# Covering the helical face of a Sel1 repeat protein

The target, a Sel1 repeat protein from Candidatus Methanomethylophilus sp. 1R26, offers a surface of helices and short loops, with a hydrophobic patch bordered by polar and often acidic side chains. A 91-residue minibinder covers it with its third and fourth helices and the loop between them. All structures and binding effects described here are predicted by computer, not measured in a laboratory.

Target sequence: MYNLAVMYHEGEGVPKDPQKAAEWYGKASDAGHPEAQYNLGLMLLYGNEIPADPQKALSLFEKAAKAGVQDAKDAMKLARERLSDPEQ

Starting binder sequence: MSRSLRAAVARLRRARRRLRREGMSPFAAALISNTIAALEREEGPLSPRRITRLVERAAREVEGELGPNASSASDQRLLHSIVRNMRRLSQ

At the start, binder helix 4 lies across the target's L42, Y46 and L78. Helix 3 runs from the target's D85 toward its N48, and the binder loop meets the target's E10, K16 and E49. Every replacement is made in the binder, and each variant is built on and compared with the incumbent, the best design so far.

## Helix 4 and its surroundings

What does R84K do in helix 4? The variant ranks about level with the starting design, which remains the incumbent. Like arginine, lysine forms salt bridges with the target's D71 and D74 and rests against D74. Either long, positive side chain seems to suit this acidic spot.

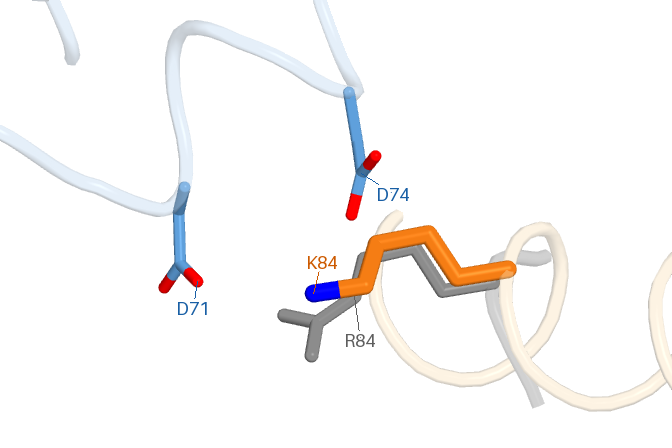
R84K beside target D71 and D74, with the old side chain gray, the new one orange and target residues blue. Only one of the repeated predictions is pictured each time, with dashes for its possible hydrogen bonds; a bond that most other predictions lack is treated as absent in the text.

How does A59M+Q76N fare, in helices 3 and 4? It is predicted to bind more tightly and becomes the incumbent. Methionine reaches the target's N48, whereas alanine had no stable partner. The shorter amide at 76 keeps its hydrogen bonds to target N48 and E49, and leans on L42 instead of E49. Nearby, binder S71 gains bonds to target K16 and N48, although some contacts with target E10 lapse. Either replacement could supply the gain.

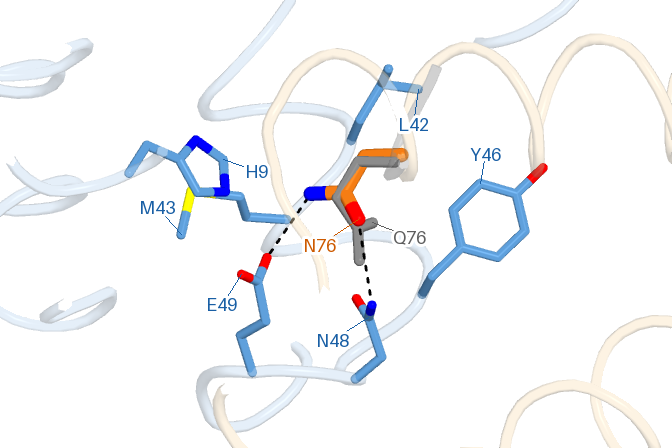
Q76N with target H9, L42, Y46, N48 and E49.

What follows from M59Y+N69P, in helix 3 and the loop? This variant ranks far lower. Binder M59 lay against target N48, and binder N69 against target P18, but the new complex cannot be modelled reliably. A rigid ring may fit worse than flexible methionine, or proline may restrict the loop.

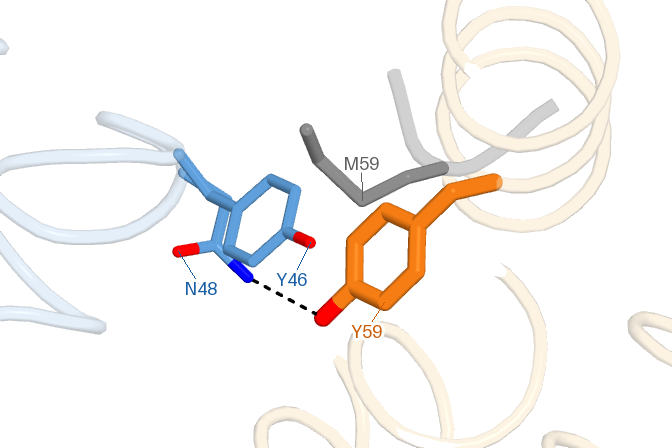
M59Y near target Y46 and N48.

What about N69F+H80Y, in the loop and helix 4? A much weaker binder is expected. In the incumbent, H80 nestles among the target's L42, Y46 and A75 and hydrogen-bonds to Y46. Tyrosine may be too large there, but the variant's placement is uncertain and the change at 69 could also be responsible.

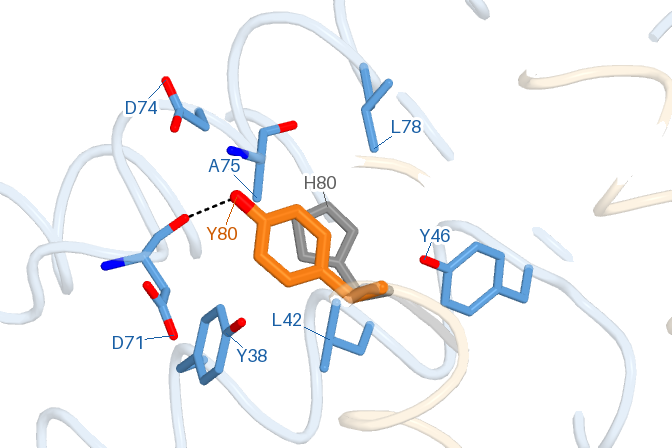
H80Y among target L42, Y46, A75 and L78.

And L79F+H80Y, side by side in helix 4? This pair is predicted to bind far more weakly, again without a dependable structure. Both original side chains touch the target's Y46, so enlarging them may crowd it. H80Y is common to this loss and the previous one, which casts suspicion on it without isolating it.

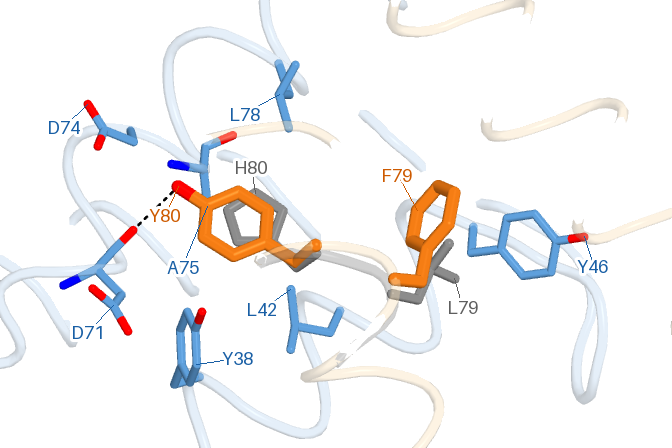
L79F+H80Y around target L42, Y46 and L78.

## The ends of helix 4 and the rest of the bundle

Where does A8N+R11Y+A73Q rank, with changes in helices 1 and 4? It ranks higher, and all three replacements carry forward. Positions 8 and 11 have no lasting target contact before or after. Alanine at 73 touched target H9 and bonded to E10 through the backbone. Glutamine keeps these contacts and extends its amide to hydrogen-bond with target Y25 and N39. Binder S72 and S74 also recover their contacts with target E10. Glutamine's reach is the likeliest explanation, though helix 1 could contribute indirectly.

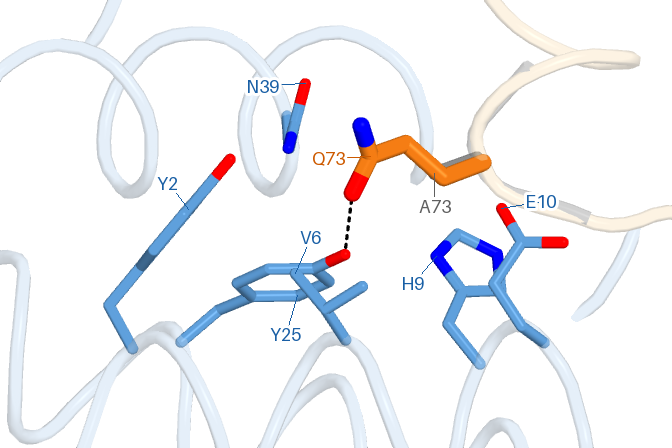
A73Q with target H9, E10, Y25 and N39.

How does V83F+R87H perform at the far end of helix 4? It is expected to be a much weaker binder. Valine fitted against target Y46 and L78, while arginine lay along L78 and paired with target E81. No trustworthy arrangement emerges for the variant. Phenylalanine may overfill the space, and the shorter, mostly neutral histidine is a poor substitute in a salt bridge.

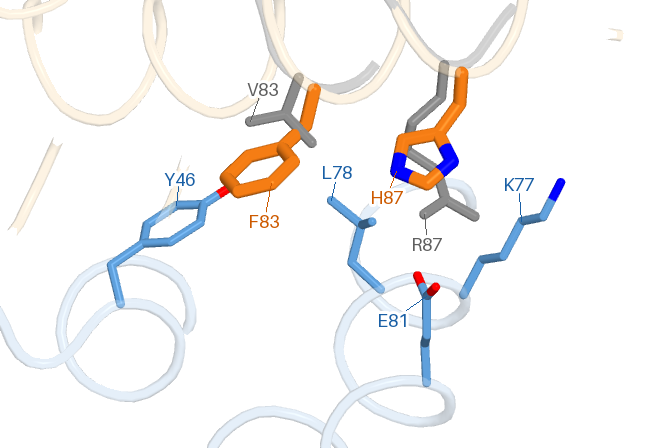
V83F+R87H near target Y46, L78 and E81.

What happens with E56D+P68R+Q73T, spanning helix 3, the loop and helix 4? The design ranks far lower, and its position on the target is unresolved. Binder E56 had touched target Y46 and paired with R82, while binder P68 only grazed target N48 and E49. Shortening 56 and 73 could put their partners out of reach, and removing proline could loosen the loop.

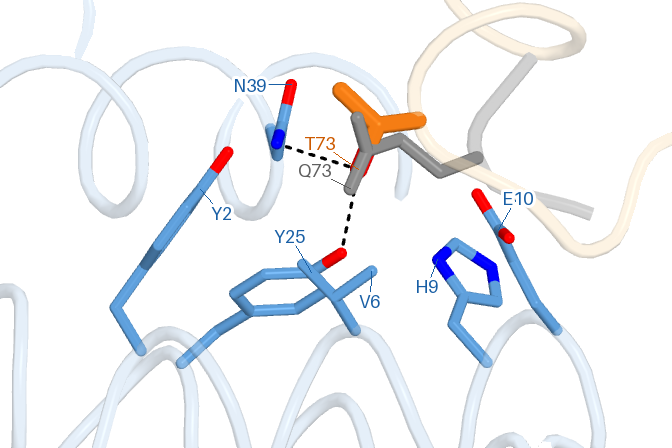
Q73T near target H9, E10, Y25 and N39.

## Helix 3 and the middle of helix 4

What is the effect of E63V alone, in helix 3? The variant is predicted to bind more tightly and takes over as incumbent. Valine rests on the target's N48, as glutamate did. Removing a negative charge near the target's E49 plausibly helps, especially as the glutamate had already lost its hydrogen bond to N48. Elsewhere, binder Q73 gains a bond to target Y2, while binder N76 loses one to target H9.

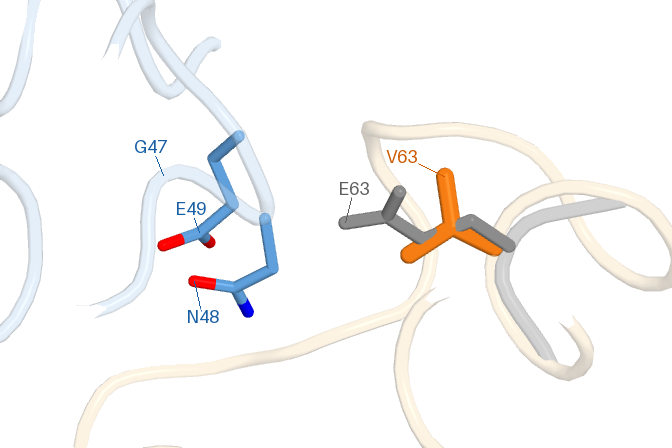
E63V beside target G47, N48 and E49.

How does T52V+N76A compare, in helices 3 and 4? It ranks much lower. Valine settles against target L78, which threonine only brushed. Alanine, however, cannot make asparagine's hydrogen bonds to target N48 and E49, and binder V63 loses touch with N48 too. The lost polar attachment probably outweighs the added hydrophobic contact.

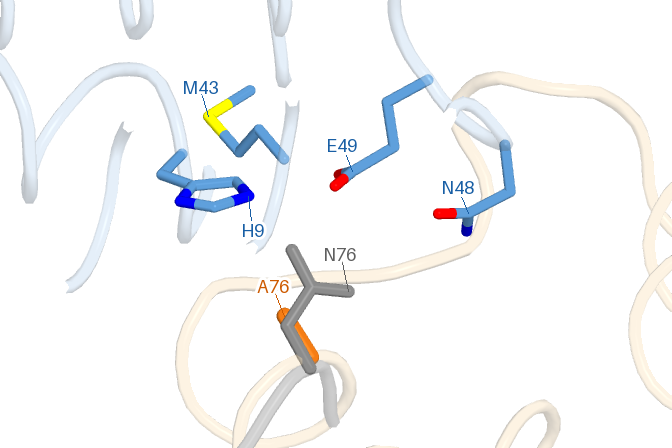
N76A with target H9, M43, N48 and E49.

What comes of R49V+H80I, in the same two helices? Binding is predicted to be far weaker. Valine gives up the salt bridge to target D85 and scarcely reaches E81. Isoleucine still sits against target L42 and Y46, and touches L78 in place of A75, but it cannot hydrogen-bond to Y46. Binder V83 also loses contact with that tyrosine. Both replacements remove a polar interaction, so either may be costly.

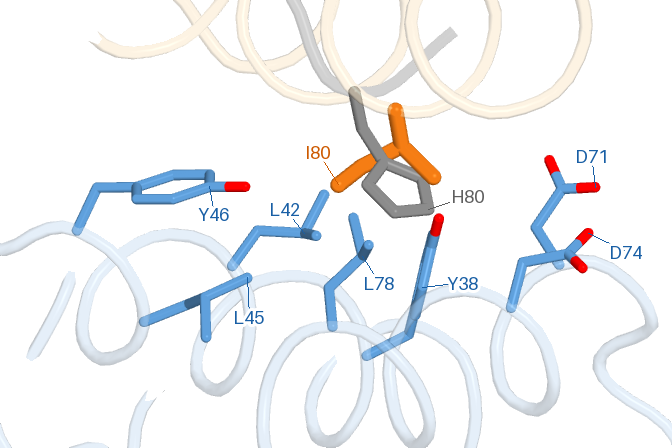
H80I among target L42, Y46 and L78.

## The loop and the start of helix 4

How does N69G+A70S+N76Y do, in the loop and helix 4? A much weaker binder is predicted. Tyrosine spreads over target H9, L42, M43, Y46 and E49, but lacks asparagine's bond to N48. Glycine only skims target P18, and position 70 loses its backbone bond to target K16. Binder H80 also stops bonding to target Y46. The ring's broad contact may come at its neighbours' expense, or the loop replacements may do the harm.

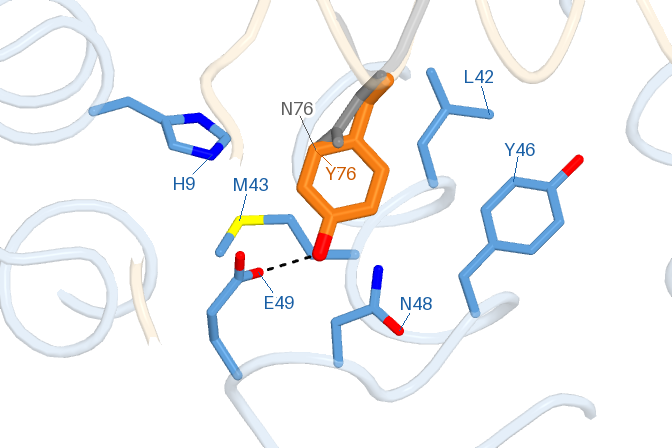
N76Y with target H9, L42, M43, Y46, N48 and E49.

What of F27H+N69L+Q73H, in helix 2, the loop and helix 4? It ranks far lower and yields no reliable model of the complex. Binder F27 was only marginally in contact with target N48, whereas binder Q73 bonded to target Y2 and lay against H9 and N39. Histidine may not reproduce glutamine's flexible reach, but the three effects cannot be separated.

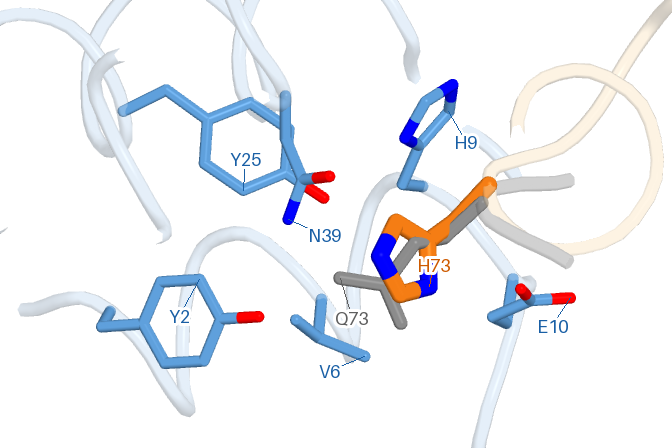
Q73H near target Y2, H9, E10 and N39.

What does N69V+S72V do within the loop? The variant is expected to bind much more weakly. Position 69 loses its hold on target P18, and position 72, already only lightly engaged, now just grazes target K16. The backbone bond from binder A70 to K16 disappears too. Branched valines may disfavor the turn that this loop needs.

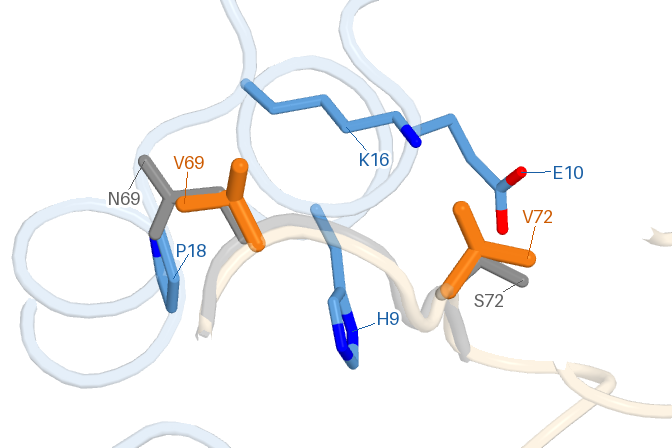
N69V+S72V near target H9, E10, K16 and P18.

How does Q73A+N76Y rank, early in helix 4? It ranks lower. Alanine retains contact with target H9 and E10 but gives up Y2 and N39. Tyrosine again covers a wide patch, this time keeping the bonds to target N48 and E49. Yet binder H80 loses both its packing and its hydrogen bond with target Y46, and binder S71 loses its bond to target N48. The shortened side chain and the intruding ring could both contribute.

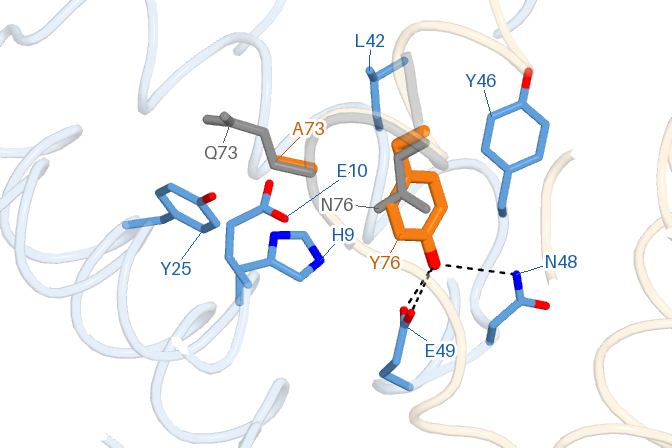
Q73A+N76Y with target H9, E10, L42, Y46, N48 and E49.

## Along helices 3 and 4

What results from E56H+A70E, in helix 3 and the loop? This variant is expected to be a stronger binder and becomes the incumbent. Histidine keeps the contact with target Y46 and packs against R82, where glutamate made a salt bridge. Position 70 keeps its backbone bond to target K16. Binder R60 now bonds to the backbone of target Q88, despite nearing the like-charged R82, and binder P68 settles onto target E49. Better packing may compensate for the lost charge pair, but neither replacement is tested alone.

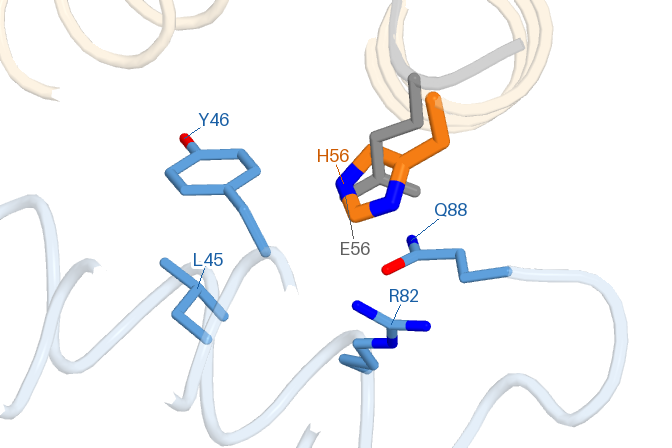
E56H with target L45, Y46, R82 and Q88.

What does R60K do by itself in helix 3? Binding is predicted to be weaker. Lysine makes no persistent target contact, so the bond to the backbone of target Q88 is gone. Binder H56 also shifts from target Y46 and R82 toward Q88. Since the charge is unchanged, arginine's longer reach and broader hydrogen-bonding group seem to matter here.

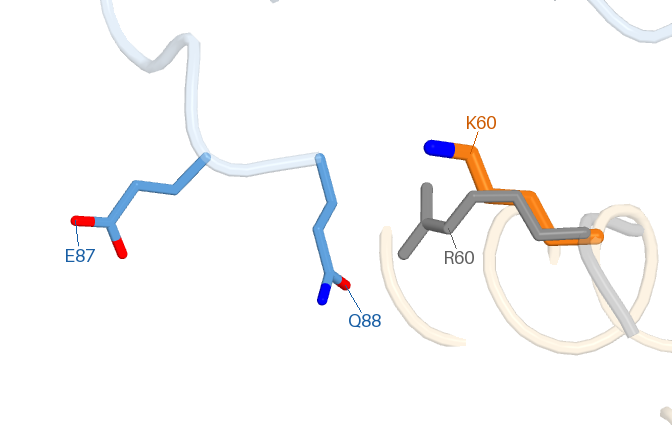
R60K near target E87 and Q88.

How does S71I+N76Y fare, in the loop and helix 4? It ranks far lower. Serine's hydroxyl could bond to target N48 and E49, whereas isoleucine loses those bonds, leans on N48 and makes a backbone bond with target H9. Tyrosine keeps asparagine's bonds and adds packing, but helix 3 loses contacts with target R82 and E87. Every variant carrying N76Y has lost ground, suggesting that bulk here disturbs the wider fit, though it always has a companion replacement.

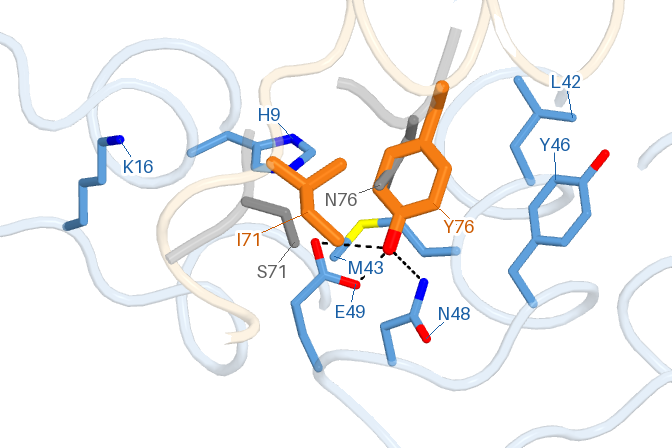
S71I+N76Y with target H9, K16, Y46, N48 and E49.

And what about R77A+L79F+R84K, all in helix 4? The design is predicted to bind far more weakly. Alanine removes arginine's salt bridge to target E35, its packing on Y38 and its hydrogen bond to N39. Phenylalanine still touches target Y46, and lysine still pairs with target D71. R84K was neutral earlier, so R77A is the leading suspect, although L79F has now appeared in two losing variants.

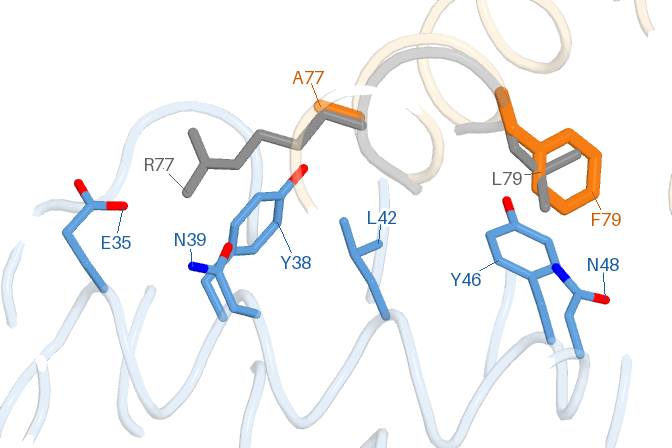
R77A+L79F with target E35, Y38, N39 and Y46.

## What this surface asks of a binder

The best design carries A8N+R11Y+E56H+A59M+E63V+A70E+A73Q+Q76N. It ranks far higher than the starting binder, and its interface is modelled with confidence.

Final binder sequence: MSRSLRANVAYLRRARRRLRREGMSPFAAALISNTIAALEREEGPLSPRRITRLVHRAMREVVGELGPNESSQSDNRLLHSIVRNMRRLSQ

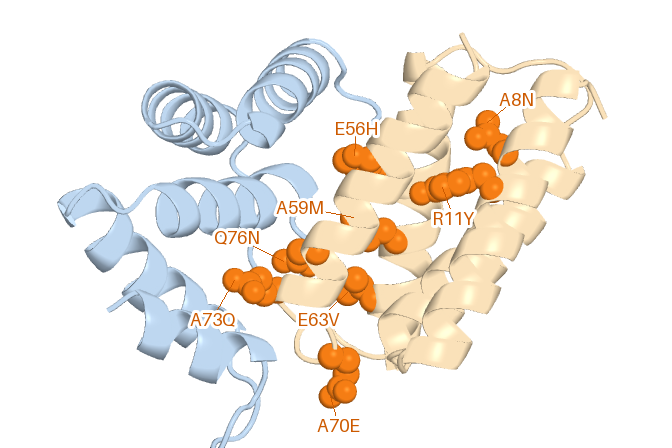
The whole final complex, with the target pale blue, the binder pale orange and side chains that differ from the start as orange spheres.

The predictions favor moderately sized side chains over the target's L42 and Y46: leucine at binder position 79, valine at 83, and a histidine at 80 that both packs and hydrogen-bonds. Beside them, they favor polar groups of suitable length. Binder Q73 reaches toward target Y2 and Y25, while binder S71 and N76 hold target N48 and E49.

Around the rim, the favored design meets target acids with positive side chains: binder R77 with E35, R53 with D85 and E87, R87 with E81, and either arginine or lysine at 84 with D71. On helix 3, single replacements support valine over glutamate at 63 and arginine over lysine at 60. Methionine at 59 and histidine at 56 add packing, though their support comes from combined changes.

The predictions argue against larger aromatic rings at 76, 79, 80 and 83, against trading polar attachments for hydrophobic contact, and against disturbing the loop around binder N69. These cautions rest on variants with several replacements, so they are firmer as a pattern than for any one position.